# A minibinder against a GOLD domain-containing protein

The binder covered a surface of strands and adjoining loops on a GOLD domain-containing protein from Flavobacteriales. The strands presented aromatic rings, a proline and an aspartate. They were bordered by an acidic loop containing a glycine, and by a loop bearing isoleucine, valine and tyrosine.

Target sequence: MKKIFLAFLLLSFFIACDKEAGEGGTSSIEGQVWELFTYQDPFTGSWDTTFYRLDSGKDVYIIYSDDEGEIYDDKFETDYNGRYRFEFLRKGDYTIYVYADSTDINMVNYDYPIFKHITIDEGNSIVLVEDFIIEKNQ

Starting binder, 89 residues: SEEERREAAEEGLRYLEKFEHLMTEEEVEDFRELLEALRDGESREYIQELLAKGFELQRKAKDDPQKKLAKSIIISKAVEAYAEFLEEQ

The predicted pose of the binder on its target:
Amino acid sequence: MKKIFLAFLLLSFFIACDKEAGEGGTSSIEGQVWELFTYQDPFTGSWDTTFYRLDSGKDVYIIYSDDEGEIYDDKFETDYNGRYRFEFLRKGDYTIYVYADSTDINMVNYDYPIFKHITIDEGNSIVLVEDFIIEKNQ
Amino acid sequence: SEEERREAAEEGLRYLEKFEHLMTEEEVEDFRELLEALRDGESREYIQELLAKGFELQRKAKDDPQKKLAKSIIISKAVEAYAEFLEEQ
């Protein structure tokens, strides 16, 4: 009975080691950030899409966990194509985010986060993230 | 709808509890007052005053990434609830 308990305890130890997000691995997370410009028709009040633009120089934050409330572990400023990349990542759960801003309540701009939750399941992998789309009201 | 307004405000209160260790007691009370006013459907004028205070608290956290993120999440829920509140008016 004690030998079976010890074997079970050892198995629990190994399972815990497989999901530690962070640097020291061989995988990466990559993606692109866009701005979407819209305007409100002054006669109807309806919003309409005018164009997309690559969001160059945009800060993209990564948290080495699935907890949105932790301090970010790394930051990447997007390149001229709006692209970002986080390299040398272990298997695990990650949170990436950007800030968008909006004018609501007719007077005050505020920032809000757009989150994406990413799981890296394999070493030597590249996780391609669906584009961030940051709406810009004109 | 009233149901969507209350749920957004209540979710904001749950995030406030999660992040209260990142704030002063005064800041926590200011956010609580805002979210409870939205949950309970108080006057628009009062809610707007509380929202303005909440936006100021977010701006003051700009140099502390974790505090900024926490307050931005709470503010996003308050704005979601406020949008539902305005639809009810």
């Amino acid at each position: 009975m004690k030998k079976i308990f010890l074997a079970f305890l050892l198995l629990s130890f190994f399972i815990a080691c497989d999901k530690e997000a962070g640097e020291g691995g061989t995988s990466s997370i990559e993606g692109q950030v866009w701005e979407l410009f819209t305007y409100q028709d002054p006669f109807t009040g309806s919003w309409d899409t005018t164009f997309y633009r690559l969001d160059s120089g945009k800060d993209v934050y990564i948290i080495y966990s699935d907890d949105e409330g932790e301090i970010y572990d790394d930051k990447f400023e997007t390149d001229y194509n709006g692209r970002y990349r986080f390299e040398f990542l272990r298997k695990g759960d990650y949170t990436i985010y950007v800030y968008a801003d909006s004018t609501d309540i007719n007077m005050v701009n505020y920032d809000y986060p757009i989150f994406k939750h990413i799981t890296i399941d394999e070493g030597n992998s590249i996780v391609l993230v669906e584009d961030f789309i940051i709406e810009k009201n004109q | 709808s009233e149901e969507e307004r209350r749920e957004a405000a209540e979710e904001g209160l749950r995030y406030l509890e999660k992040f209260e260790h990142l704030m002063t007691e005064e800041e926590v009370e200011d956010f609580r007052e805002l979210l409870e006013a939205l949950r309970d459907g108080e006057s628009r004028e009062y809610i707007q005053e509380l929202l303005a205070k909440g936006f100021e608290l977010q701006r003051k956290a700009k140099d502390d990434p974790q505090k900024k993120l926490a307050k931005s999440i709470i503010i996003s829920k308050a704005v979601e609830a406020y949008a539902e509140f305005l639809e009810e008016q």

All structures and shifts in binding were computed, not measured, and reflect how a prediction model rated each variant's interface.

## The strands and their bordering loops

The first round combined F19H and S72E. Phe19, in the binder's helix 1, lay against target Gly69, while Ser72 in helix 4 only grazed target Tyr99, Asp111 and Pro113. Predicted binding was greatly reduced, and the variant could not be placed with confidence. A glutamate near Asp111 may have been repelled, though the two changes were not separated.

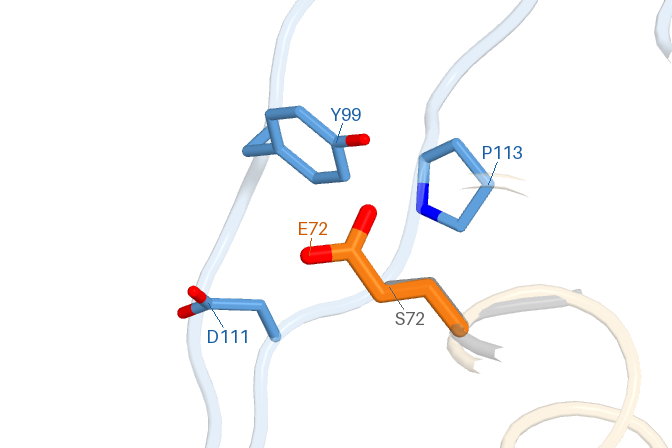
S72E laid onto the earlier design's pose, with the old side chain in gray, the new one in orange and target Tyr99, Asp111 and Pro113 in blue. Only one of the repeated predictions is pictured each time, with dashes for its possible hydrogen bonds; a bond that most other predictions lack is treated as absent in the text.

Round 2 tried F55H in helix 3, where the phenylalanine rested on target Val108 and Tyr110. Predicted binding was essentially unchanged, so the starting design remained the running best. Histidine kept those contacts and added a hydrogen bond to target Asp104, which perhaps only offset the cost of a more polar ring.

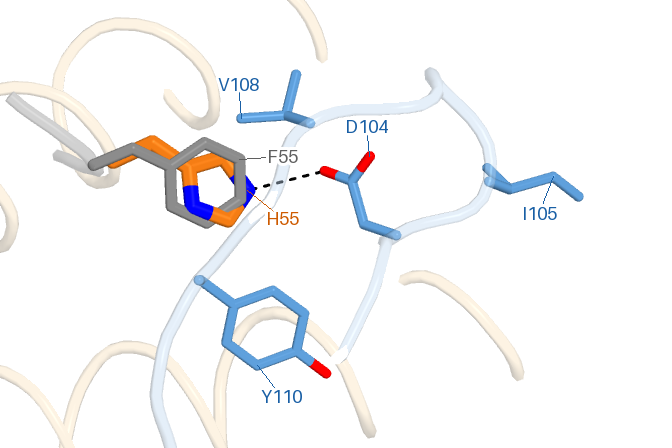
F55H with target Asp104, Ile105, Val108 and Tyr110.

In round 3, Q58R replaced a helix 3 glutamine that leaned on target Asp111 and hydrogen-bonded to its backbone. The result was a large predicted loss, with no reliable pose. Although arginine can pair with aspartate, its longer side chain may have been unable to reproduce the backbone bond.

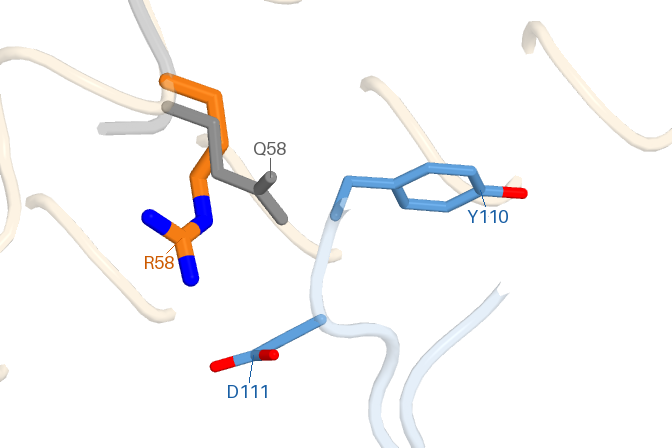
Q58R beside target Tyr110 and Asp111.

Round 4 paired F55R, at the contact with target Val108 and Tyr110, with L69R in helix 4, where leucine sat on target Tyr97, Pro113 and Phe115. The pair was expected to hurt badly. No dependable complex emerged, plausibly because both changes brought charge onto largely nonpolar surfaces.

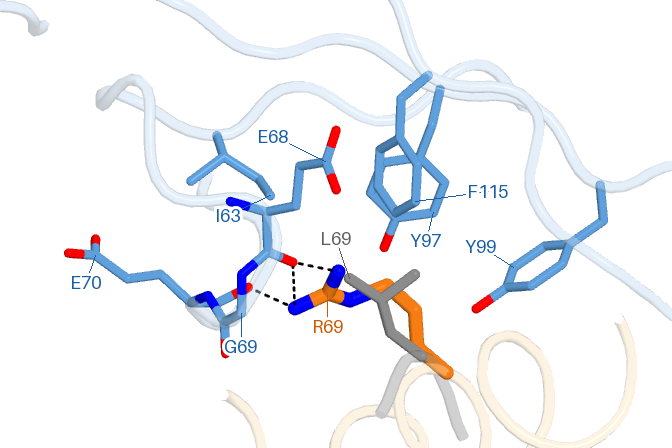
L69R among target Ile63, Tyr97, Tyr99, Phe115 and the loop from Glu68 to Glu70.

## The acidic loop

R59M and Q66R came together in round 5. Binder Arg59 brushed target Val108 and Asn109, while Gln66, early in helix 4, hydrogen-bonded to the backbone of target Gly69 and touched Ile71. Predicted binding was reduced, and the pose became uncertain. Disturbing the glutamine's bond was one possible cause, but R59M may also have contributed.

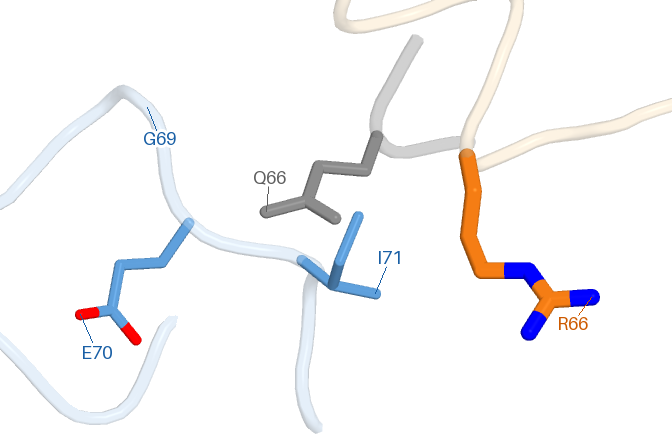
Q66R next to target Gly69, Glu70 and Ile71.

Round 6 changed the same glutamine with Q66L and added L51G at a helix 3 position without steady target contact. A large predicted loss followed, leaving the binder's placement unresolved. Leucine's side chain cannot form hydrogen bonds, and glycine may have loosened the binder's own helix.

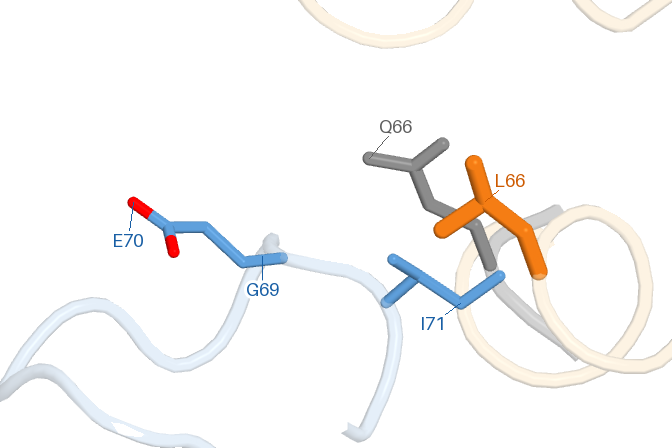
Q66L with target Gly69, Glu70 and Ile71.

## The face of helix 4

Round 7 introduced A70I and S76H. Binder Ala70 had no consistent partner on the target, and Ser76 only just reached target Tyr112. Predicted binding was greatly improved, and this variant became the running best. Ile70 now lay on target Gly69, while His76 settled against Tyr110 and Tyr112 and hydrogen-bonded to Tyr110. The larger side chains probably filled unused space at the interface, although neither could be credited alone.

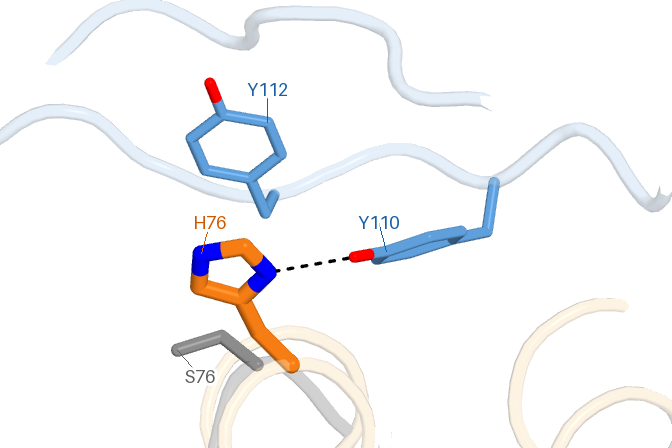
S76H with target Tyr110 and Tyr112.

On that design, round 8 made K68R. The lysine lay along target Tyr99 and Asp111 and formed a salt bridge with the aspartate. The change was expected to hurt and was dropped. Arginine kept the salt bridge and the Tyr99 contact but no longer packed against Asp111, suggesting that shape mattered as well as charge.

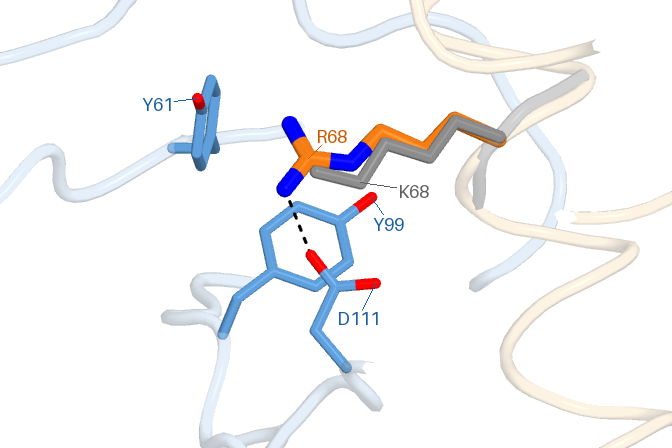
K68R near target Tyr61, Tyr99 and Asp111.

Round 9 joined Q66N with I73K. Binder Gln66 was bonded to the target's Gly69 backbone and touched Glu70 and Ile71, while binder Ile73 covered target Pro113 and Phe115. Predicted binding was sharply reduced, and no trustworthy pose remained. Asparagine may have been too short for the backbone bond, lysine poorly suited to the nonpolar patch, or both.

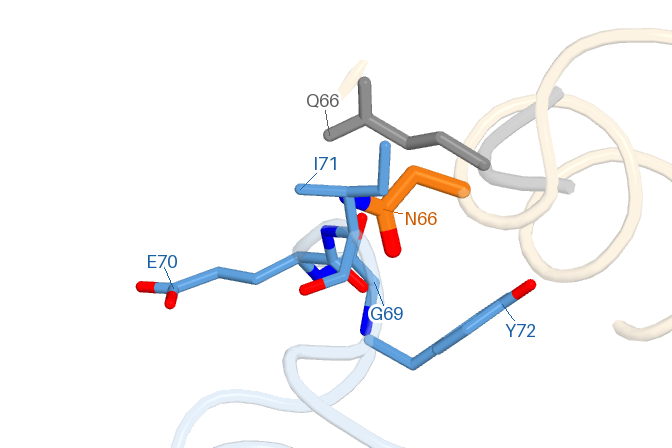
Q66N laid onto the earlier design's pose, with target Gly69, Glu70, Ile71 and Tyr72.

Near the end of helix 4, round 10 used L86V to shorten a leucine touching target Ile105. This left predicted binding about the same and was not carried forward. Valine still reached Ile105, so either size seemed adequate.

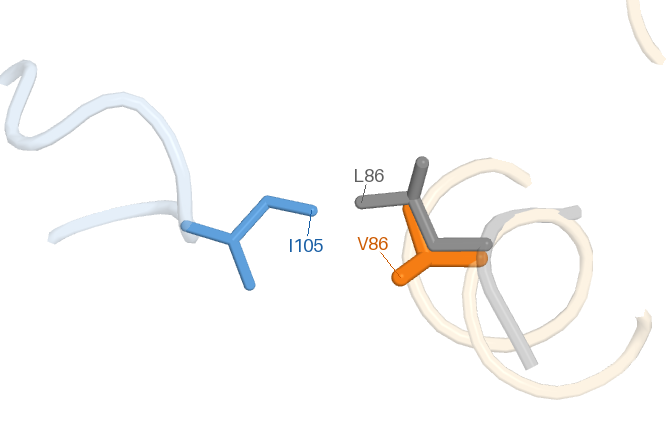
L86V beside target Ile105.

In round 11, I73V trimmed the isoleucine over target Pro113 and Phe115. It brought a predicted gain and joined A70I and S76H in the running best. Valine held the same partners. Elsewhere, binder Leu22 met target Gly69 and binder Leu69 reached target Tyr99, while binder Lys18 lost its salt bridge to target Asp67 and binder Lys68 stopped packing on target Asp111, though it stayed paired by charge. The smaller side chain may have let the binder settle a little differently.

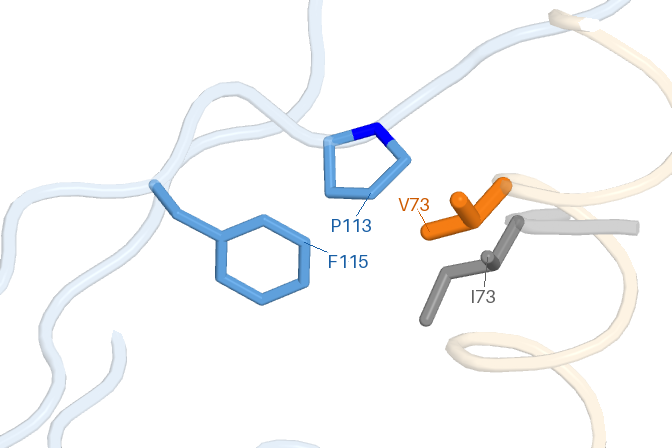
I73V with target Pro113 and Phe115.

## Around target Tyr110 and Asp111

Round 12 repeated F55H on the new running best, where Phe55 still contacted target Val108 and Tyr110. Once more predicted binding was effectively unchanged, and phenylalanine stayed. Histidine preserved the packing and bonded to target Asp104, suggesting that either ring could serve.

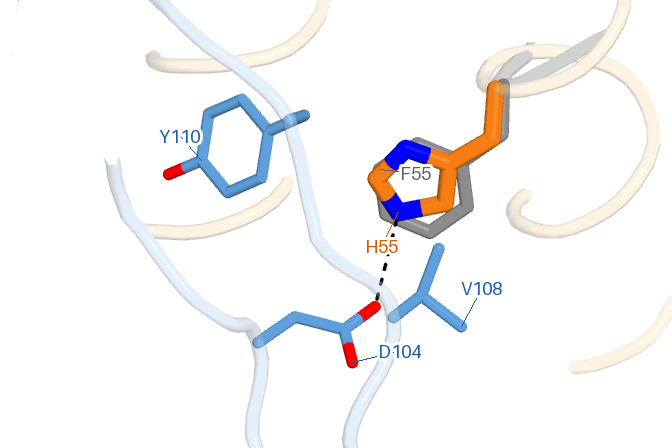
F55H near target Asp104, Val108 and Tyr110.

Round 13 altered that phenylalanine with F55N, alongside V79S at a helix 4 valine that also rested on target Tyr110. Together they gave a large predicted loss. Asn55 kept target Val108 but lost Tyr110, which Ser79 still touched. Binder Ser72 took over from Gln58 in bonding to the target's Asp111 backbone, and binder Ile70 left target Gly69. Smaller polar residues probably covered the tyrosine less well, though each change's share was unknown.

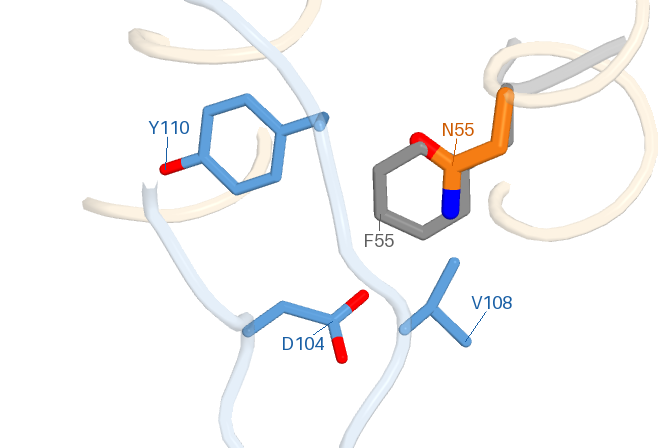
F55N with target Asp104, Val108 and Tyr110.

K68V, in round 14, replaced the lysine that lay on target Tyr99 and paired with Asp111. It was expected to hurt considerably. Valine lost the salt bridge and scarcely reached Tyr99, although binder Gln66 picked up a contact with target Glu70. Taken with the milder loss for arginine, this suggested a need for positive charge and reach, best supplied by lysine.

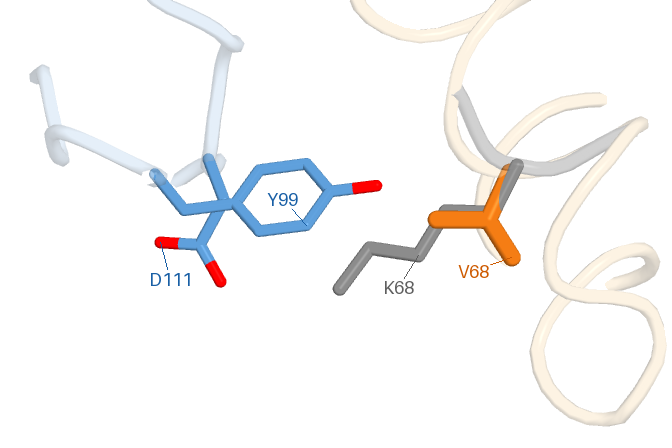
K68V beside target Tyr99 and Asp111.

## The target's Phe115 patch and Ile105 edge

Round 15 combined L69R and V73E. Both original residues contacted target Pro113 and Phe115, and the leucine also met Tyr97 and Tyr99. Predicted binding was much reduced, with no convincing docked arrangement. Burying charges against these rings was the likely cost, consistent with the earlier pairs containing L69R or I73K.

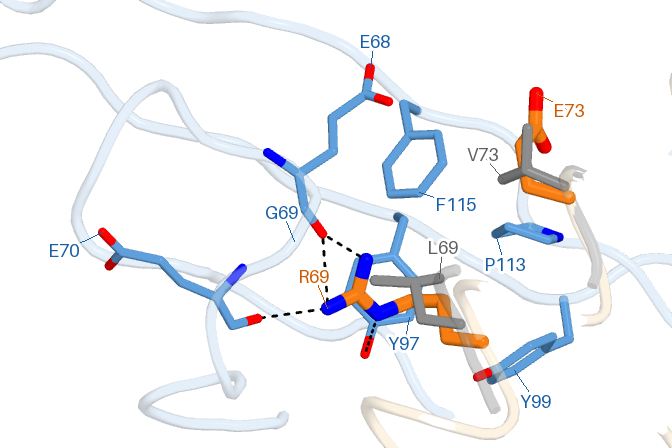
L69R and V73E with target Tyr97, Tyr99, Pro113, Phe115 and the loop from Glu68 to Glu70.

Round 16 made L69Y alone, at the same leucine on the aromatic patch. The predicted loss was large. Tyrosine retained target Tyr97, Pro113 and Phe115, hydrogen-bonded to the Glu68 backbone, and traded packing on Tyr99 for a bond through its own backbone. Helix 1 contacts shifted too: Tyr15 replaced Leu22 on target Gly69, Phe19 moved from target Glu68 to Ile71, and Lys18 regained target Asp67. Binder Gln66 lost its bond to the target's Gly69 backbone. The bulkier ring may have forced a poorer fit despite the new bonds.

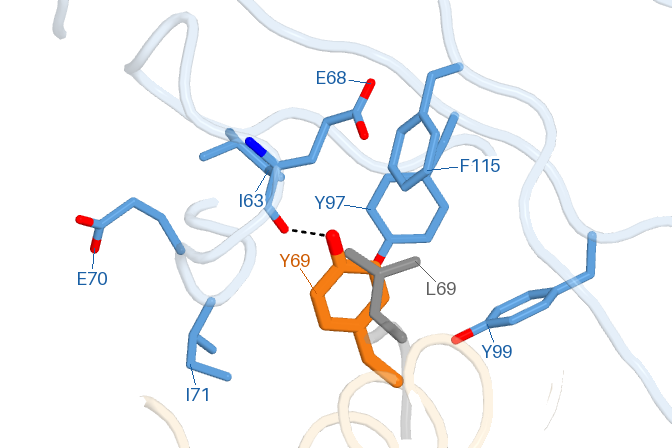
L69Y among target Ile63, Glu68, Ile71, Tyr97, Tyr99 and Phe115.

In round 17, A83P replaced a helix 4 alanine that lightly touched target Ile105. Predicted binding was reduced. Proline made no lasting target contact, but so faint a lost contact explained little, and distortion of the helix seemed more likely.

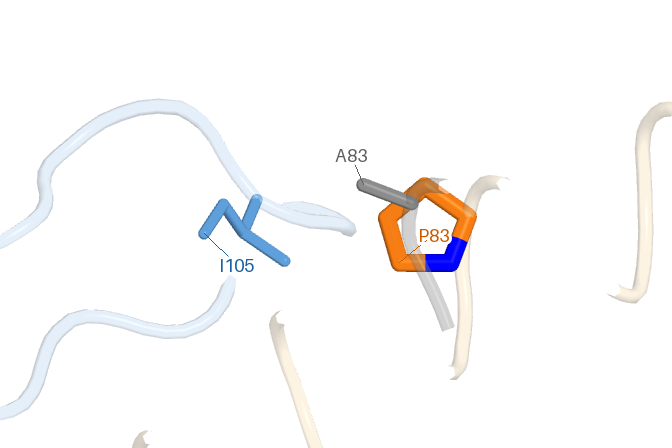
A83P near target Ile105.

## The whole interface

The best design overall came from round 11 and carried A70I, I73V and S76H. It showed a large predicted gain over the start, with a confidently modelled interface.

Final binder: SEEERREAAEEGLRYLEKFEHLMTEEEVEDFRELLEALRDGESREYIQELLAKGFELQRKAKDDPQKKLIKSVIIHKAVEAYAEFLEEQ

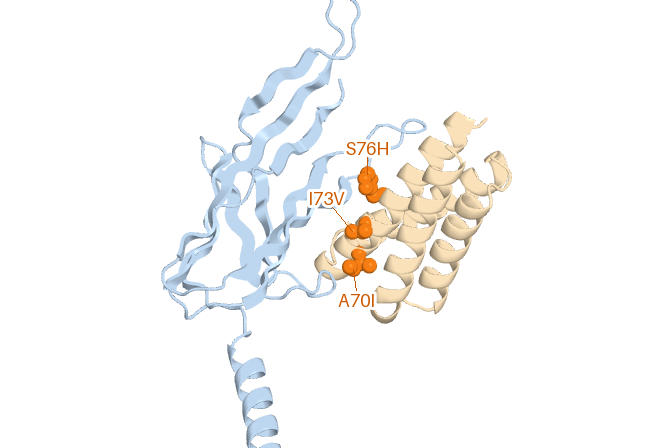
The final complex, with the target in pale blue, the binder in pale orange and the side chains changed by A70I, I73V and S76H as orange spheres.

The predictions favored an interface carried mainly by helix 4, with modest aliphatic side chains, Leu69 and Val73, on the target's Pro113 and Phe115 patch. Around target Tyr110 they favored a ring at binder position 55, either phenylalanine or histidine, alongside nonpolar Val79. His76 against the target's tyrosines and Ile70 against its Gly69 were favored as a pair. The preferred polar anchors were Lys68 for the salt bridge to target Asp111, Gln58 for that residue's backbone and, on evidence from paired changes only, Gln66 for the target's Gly69 backbone.

The predictions argued against tyrosine at binder position 69, arginine at 58, arginine or valine at 68, and proline at 83. Less directly, since these changes came in pairs, they also argued against charges at 55, 69, 72 or 73 and small polar residues at 55 and 79.